# Side-Chain Chemistry at the Interface between a Nanobody and an HNH Endonuclease

The surface that the binder covers on the target, an HNH endonuclease, is mostly greasy, but it is ringed by charge. HNH endonucleases are enzymes that cut DNA. The binder is a nanobody, a single antibody domain that makes most of its contacts through three loops, CDR1 to CDR3. Every structure and every outcome below is computed; none has been measured.

Target sequence: MTPKKKDRITSIKNSSKKKKLENPDLSGFFRLMLEELSTIRMSMTGKAIHFPTVCNVCHILPKRLYKSVATCRDNIVFLHESEHTVFDMYLDRMEFDKLETEFPFVWKYAVKKVLDMESRGMIKERGRLIIEIIDRYDRRKD

Starting nanobody: QVQLQESGGGLVQPGGSLRLSCAASGTFFLFGPMGWYRQAPGKERELVASISYVGNTLYAESVEGRFTISRDNVKNTLYLQMNSLKPEDTAMYYCRDFYEQSWGQGTQVTVSS

Backbone model:
Amino acid sequence: MTPKKKDRITSIKNSSKKKKLENPDLSGFFRLMLEELSTIRMSMTGKAIHFPTVCNVCHILPKRLYKSVATCRDNIVFLHESEHTVFDMYLDRMEFDKLETEFPFVWKYAVKKVLDMESRGMIKERGRLIIEIIDRYDRRKD
Amino acid sequence: QVQLQESGGGLVQPGGSLRLSCAASGTFFLFGPMGWYRQAPGKERELVASISYVGNTLYAESVEGRFTISRDNVKNTLYLQMNSLKPEDTAMYYCRDFYEQSWGQGTQVTVSS
Repeated sequence: MTPKKKDRITSIKNSSKKKKLENPDLSGFFRLMLEELSTIRMSMTGKAIHFPTVCNVCHILPKRLYKSVATCRDNIVFLHESEHTVFDMYLDRMEFDKLETEFPFVWKYAVKKVLDMESRGMIKERGRLIIEIIDRYDRRKD
Repeated sequence: QVQLQESGGGLVQPGGSLRLSCAASGTFFLFGPMGWYRQAPGKERELVASISYVGNTLYAESVEGRFTISRDNVKNTLYLQMNSLKPEDTAMYYCRDFYEQSWGQGTQVTVSS
């Protein structure tokens, strides 16, 4: 029962508990992301994406390490293939200064989404990346 | 949280012109791609045109050459200039911010003889 009116595209959600509205499986999630990107055909940096593939669907918090948000739309940015590899490399190395200078708008978006997900208690894992993002960017830790 | 407000729709004869506007507010609109979509009765919503922050554009084949998308990043406003309008262009037109996955409420365009 994929999201039907919890807003299929814009904002979402109508369920009481954690039942069947369980996490969609990862392959179904990628299909939904590719359907969305097919209606846009442009990366978040403004590069054309003529034939969307999973290489254009980029997790901010890596899906292997952050399973609690692996199928969360807010954990996704759309990038051209040429950008995705570089973005992932900077994330893996936590080179936040390079993310800020080479992906300024995408990274500002990504940080906001990660902090929003964190404030809602959605991120269950406490890996190094989420800790470092909070440490560097979360003004609410005051 | 982007707020989007479309305007500029109306009734026009075939061959006429309209200019749609979408006033937007929100941090992410200023830096993200935006697009115009349309939905005719009984049909799915379709992309008409999109534009990146720096001005790269993409058009649906059905409107290329007749429609021009533009944006004013100072006023946070997205535009669609529609020339040589055809009855097939009759639809509700929506603007969208691709970062926030937000839609406006729409503005009706009706092209009738």

Residues are numbered sequentially along each chain shown, so the nanobody numbers follow no antibody scheme.

On the target, one helix offers E36, T39 and I40, and the loop after it runs from R41 to A48. A strand contributes V77 and F78, with R73 in a loop nearby. A second helical region presents F105, K108, Y109 and K112. In the starting model, CDR1 and CDR2 of the binder share F105 and the 41–48 loop, while CDR3 reaches E36, T39, I40, M44, R73 and Y109. The starting nanobody is the first parent.

## 1. Y99R in CDR3

Y99 of the binder packs against M44 and Y109 of the target, and its side chain hydrogen-bonds to the backbone of M44. The mutation Y99R replaces the aromatic ring with a long, positively charged chain.

The variant is much less likely to bind, by the model, and the parent stays. R99 has no reliably predicted placement, so its new contacts cannot be read. A plausible reason is that a charged chain is a poor substitute for an aromatic ring beside M44 and Y109.

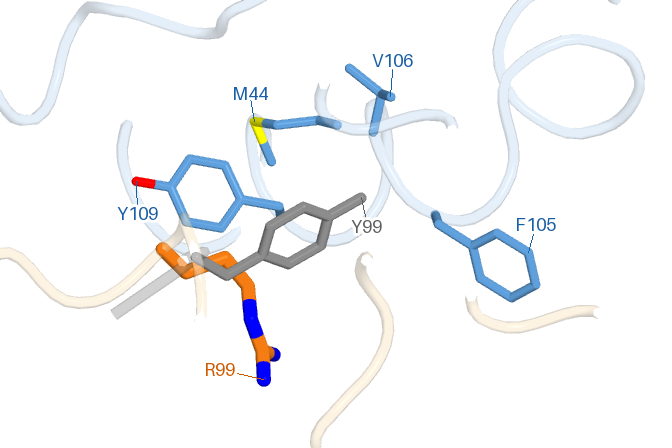
Close-up of Y99R, with the old side chain in gray, the new one in orange and target residues M44, F105, V106 and Y109 in blue. Only one of the repeated predictions is pictured each time, with dashes for its possible hydrogen bonds; the text counts only contacts that most of the models share.

## 2. F31A in CDR1

F31 of the binder lies against F105 of the target. F31A cuts the side chain back to a single methyl group.

Computed binding goes down, and the starting design remains the parent. A31 still touches F105, and Y37 of the binder gains a hydrogen bond to T39, but Q101 loses its packing on R73. The smaller side chain probably buries less of F105.

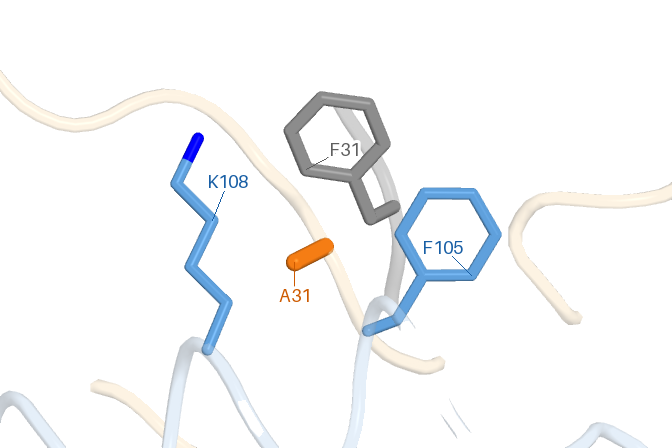
Close-up of F31A beside target residues F105 and K108.

## 3. Q101P in CDR3

Q101, near the end of CDR3, packs on R73 of the target. Q101P exchanges a flexible polar side chain for a compact, nonpolar ring.

This variant scores below the parent, which is retained. P101 makes no lasting contact with the target. Y37 gains a hydrogen bond to T39, apparently not enough to compensate. Proline lacks glutamine's polar reach, which may be why the contact with R73 disappears.

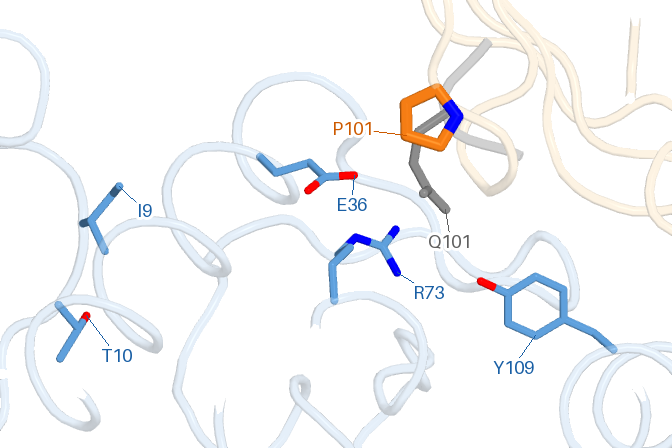
Close-up of Q101P with target residues I9, T10, E36, R73 and Y109.

## 4. F31Y in CDR1

The mutation F31Y returns to the residue that packs on F105. It keeps the aromatic ring and adds a hydroxyl group.

The variant is predicted to bind better than the parent and replaces it, so Y31 is carried forward. Y31 packs on both F105 and K108. Elsewhere, P33 exchanges M44 for I40, F98 gains contact with E36, and N56 loses its hydrogen bond to the backbone of G46. The likely benefit is a ring that still suits F105, with a polar group that tolerates the neighboring lysine.

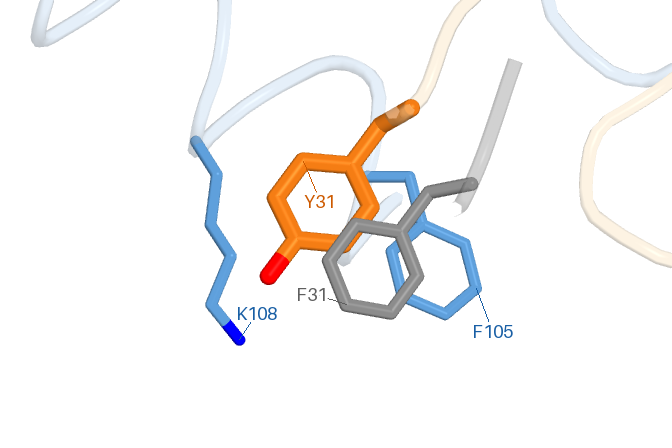
Close-up of F31Y with target residues F105 and K108.

## 5. Q101R in CDR3

In the new parent, Q101 makes only marginal contact with E36 and R73. Q101R puts a positive charge between these two oppositely charged target residues.

Predicted affinity decreases, and the parent with Y31 stays. R101 forms a salt bridge with E36, yet it also packs on R73, which carries the same charge. F28 gains contact with K112, while F29 loses Y109, P33 loses I40 and F98 loses E36. Repulsion from R73 may offset the attraction to E36.

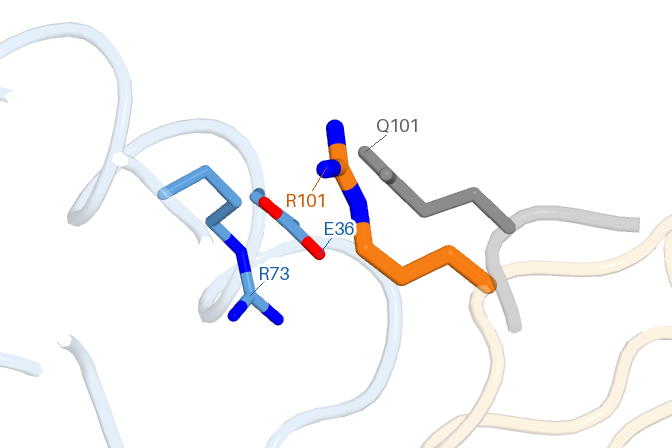
Close-up of Q101R with target residues E36 and R73.

## 6. V54Y in CDR2

V54 of the binder packs on F105 of the target. V54Y substitutes a larger, aromatic side chain that also carries a hydroxyl.

By the model, the variant is less likely to bind, and the parent is unchanged. Y54 still packs on F105, and no other contact change is seen. The contacts therefore do not explain the loss.

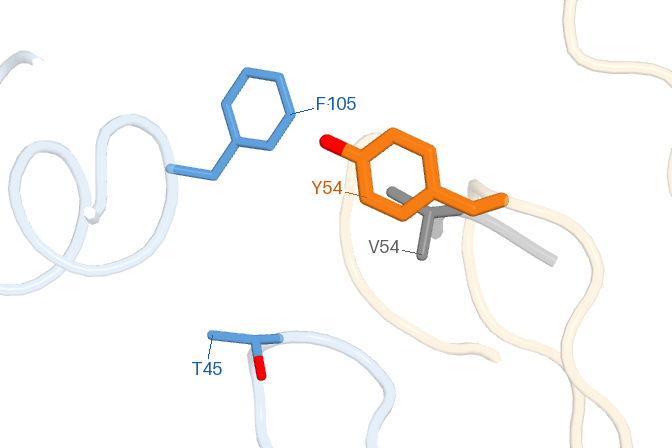
Close-up of V54Y with target residues T45 and F105.

## 7. S52R in CDR2

S52 sits close to M42, M44, T45 and G46 of the target, touching each only lightly. S52R replaces this small neutral residue with a long, charged one.

Computed binding falls sharply, and S52 is kept in the parent. R52 does hydrogen-bond to the backbone of T45 and pack on G46, but the whole binder shifts. Y37 moves its hydrogen bond from the backbone of T39 to that of I40, and both F29–Y109 and P33–I40 contacts are lost. Placing a charge at this close approach probably disturbs the fit, despite the new local contacts.

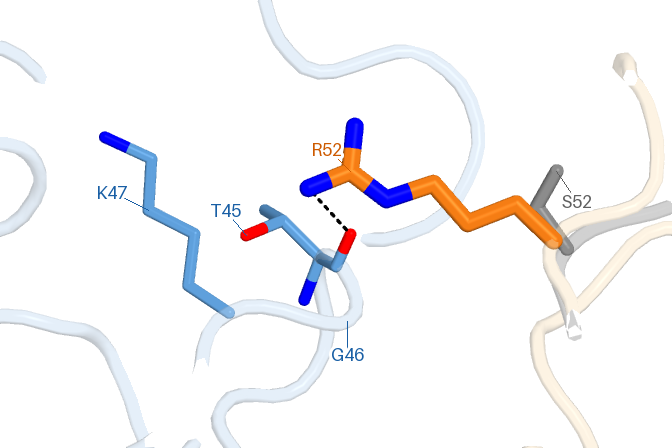
Close-up of S52R, the old binder laid onto the new pose, with target residues T45, G46 and K47.

## 8. P33F in CDR1

P33 of the binder packs on I40 of the target. P33F keeps the position nonpolar but makes it much bulkier.

The variant scores far below the parent, which carries on unchanged. The model settles on no dependable position for F33. Both residues are nonpolar, so size is the likelier problem: the larger ring may not fit where proline does.

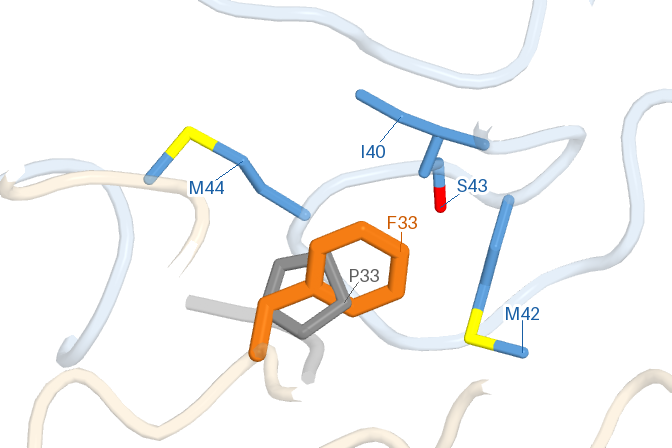
Close-up of P33F with target residues I40, M42, S43 and M44.

## 9. N56D in CDR2

The side chain of N56 hydrogen-bonds to the backbone of T45 and packs on G46. N56D is nearly the same size but turns a neutral amide into a negatively charged acid.

Predicted affinity decreases greatly, and N56 remains in the parent. D56 loses the hydrogen bond and only grazes M42 and G46. P33, L47 and S50 all lose contact with I40. E100 gains a salt bridge with K113, P33 regains M44, and Y99 regains its hydrogen bond to the backbone of M44, yet the prediction is still much poorer. The acid seems unable to replace the amide's interaction with T45.

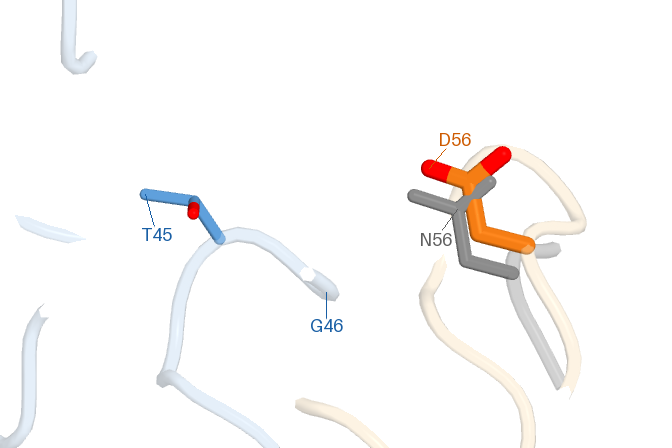
Close-up of N56D with target residues T45 and G46.

## 10. L58Y in CDR2

L58 of the binder packs on R41 of the target. L58Y exchanges a branched nonpolar chain for a larger aromatic one with a polar end.

The variant is predicted to bind much worse, so the parent holds. Y58 keeps no stable contact with the target, and the binder shifts. F28 gains K112, P33 gains M44 and Y99 gains a hydrogen bond to the backbone of M44, but F29 loses Y109, and P33 and L47 lose I40. Tyrosine's extra size and polarity may suit this site poorly.

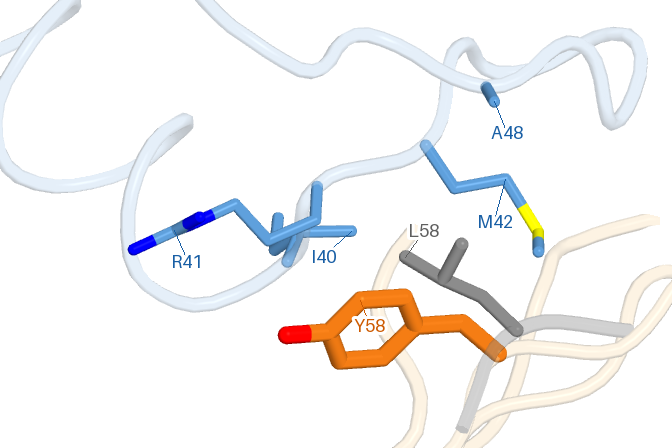
Close-up of L58Y with target residues I40, R41, M42 and A48.

## 11. S52D in CDR2

S52D revisits the serine lying lightly against M42, M44, T45 and G46, this time with a short, negatively charged side chain.

By the model, binding becomes far less likely, and the parent keeps S52. D52 barely reaches T45 and G46, and the binder shifts again. F28 gains K112, and P33 trades I40 for M44 and G46, while F29 loses Y109 and Y37 loses its hydrogen bond to the backbone of T39. As with arginine, a charge here probably disturbs the close approach.

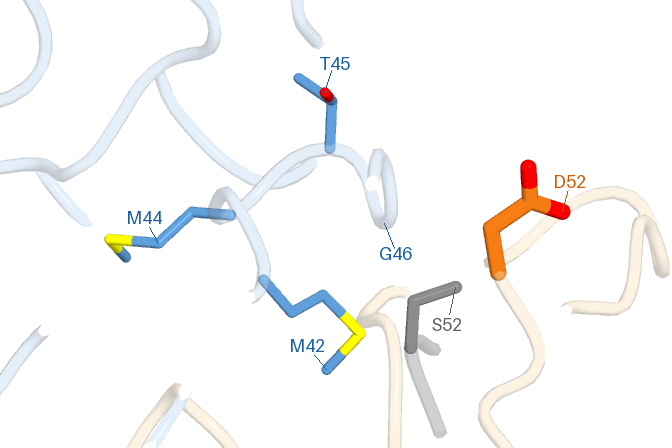
Close-up of S52D with target residues M42, M44, T45 and G46.

## 12. I51M in CDR2

I51 has only slight contact with M42 of the target. I51M swaps a branched nonpolar side chain for a longer, more flexible one.

Computed binding goes down by a large margin, and I51 stays in the parent. M51 cannot be placed with confidence. The slight original contact does not explain so large a loss.

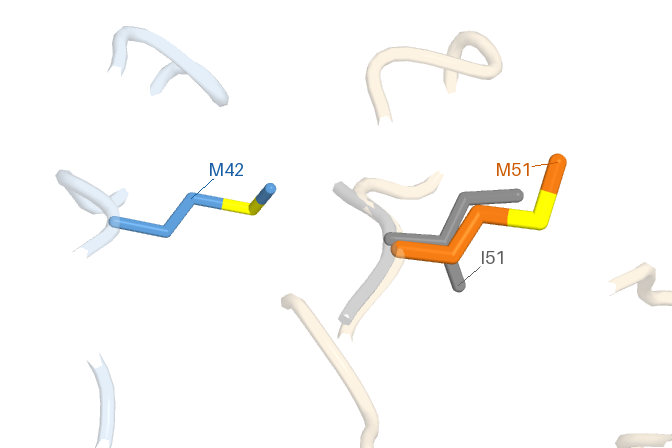
Close-up of I51M with target residue M42.

## 13. S50W in CDR2

S50 of the binder packs on I40 and M42 of the target. S50W puts one of the largest side chains in place of one of the smallest.

The variant scores far below the parent, which is retained. W50 has no trustworthy modelled position. Its bulk is the likely difficulty, since serine already sits directly against the target.

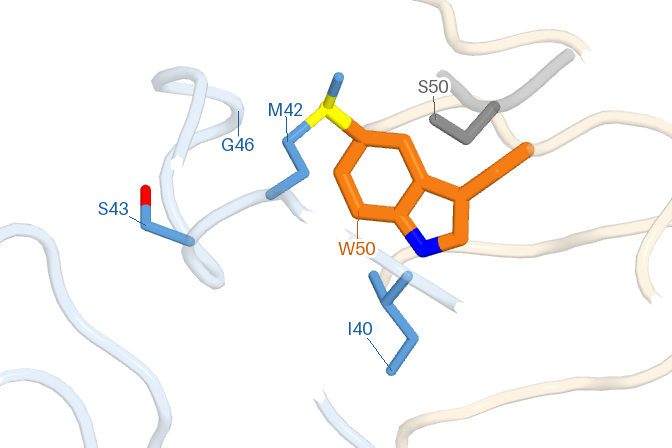
Close-up of S50W with target residues I40, M42, S43 and G46.

## 14. N56R in CDR2

N56R returns to the asparagine that hydrogen-bonds to the backbone of T45 and packs on G46. It introduces a longer, positively charged side chain.

The model predicts better binding, and this variant becomes the parent, now carrying Y31 and R56. R56 preserves both of the old contacts, and the backbone of F98 gains a hydrogen bond to R73. That added bond may contribute, but the contacts do not show how a change at position 56 produces it.

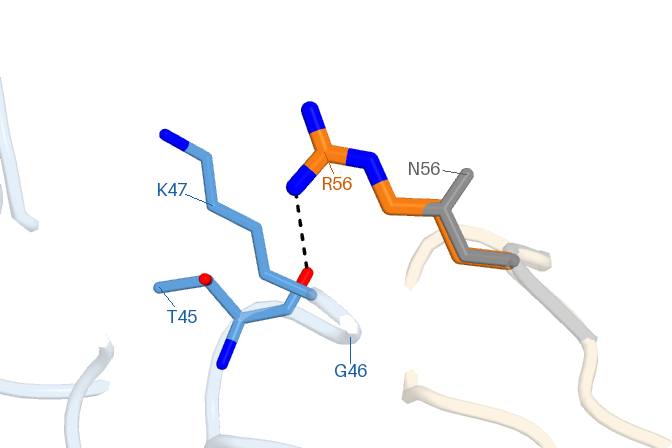
Close-up of N56R with target residues T45, G46 and K47.

## 15. Q101P in CDR3

Q101P is tested again in the new parent, where Q101 both hydrogen-bonds to R73 and packs on it.

Predicted affinity drops steeply, and Q101 is kept. P101 has no sustained contact with the target, and the backbone of F98 loses its hydrogen bond to R73. E100 gains a salt bridge with K113. As before, proline's lack of a polar side chain probably leaves R73 poorly engaged.

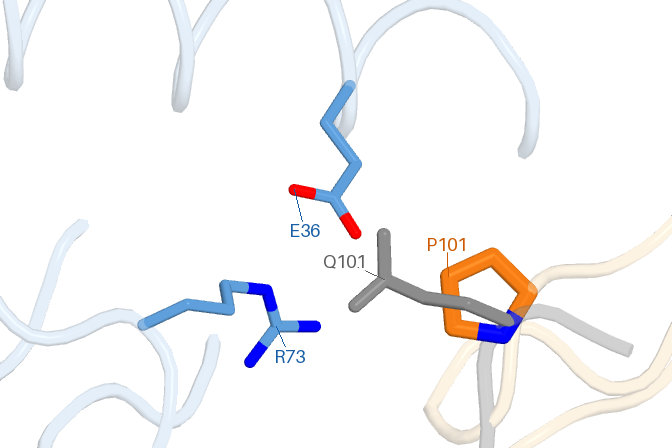
Close-up of Q101P with target residues E36 and R73.

## 16. F98L in CDR3

F98 of the binder packs on E36, I40 and F78 of the target, and its backbone hydrogen-bonds to R73. F98L keeps a nonpolar side chain but removes the aromatic ring.

The variant is predicted to bind much worse than the parent, which stands. L98 still touches E36, I40 and F78, but the backbone bond to R73 disappears, and S50 loses its hydrogen bond and packing at I40. Leucine's different shape may fit this patch less well than the flat ring.

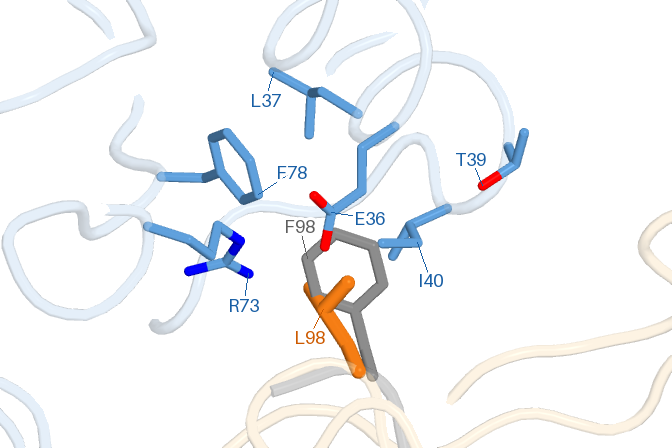
Close-up of F98L with target residues E36, L37, T39, I40, R73 and F78.

## The best design and what this target wants

The best design is the starting nanobody with F31Y + N56R, and its computed binding is far above the start.

Final nanobody: QVQLQESGGGLVQPGGSLRLSCAASGTFFLYGPMGWYRQAPGKERELVASISYVGRTLYAESVEGRFTISRDNVKNTLYLQMNSLKPEDTAMYYCRDFYEQSWGQGTQVTVSS

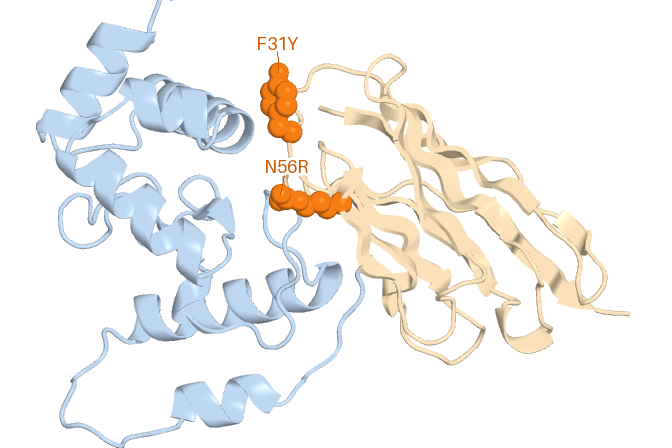
The whole final complex, with the target in pale blue, the binder in pale orange and the side chains that differ from the start as orange spheres.

The predictions favor an aromatic side chain at position 31, facing F105, with tyrosine preferred beside K108. At 98 they favor phenylalanine over leucine against I40 and F78, and at 99 tyrosine over arginine near M44 and Y109. Position 56 needs a side chain that can hydrogen-bond to the backbone of T45: arginine is preferred to asparagine, and aspartate does poorly. At 101, glutamine suits R73 better than proline or a like-charged arginine.

Where the binder meets the 41–48 loop and I40, the predictions favor restraint: small, neutral serine at 50 and 52, compact proline at 33 and leucine at 58. Bulk at 33 or 50, charge at 52 and tyrosine at 58 are best avoided. Isoleucine at 51 and valine at 54 are also preferred to the single alternative tried at each, though the contacts do not say why.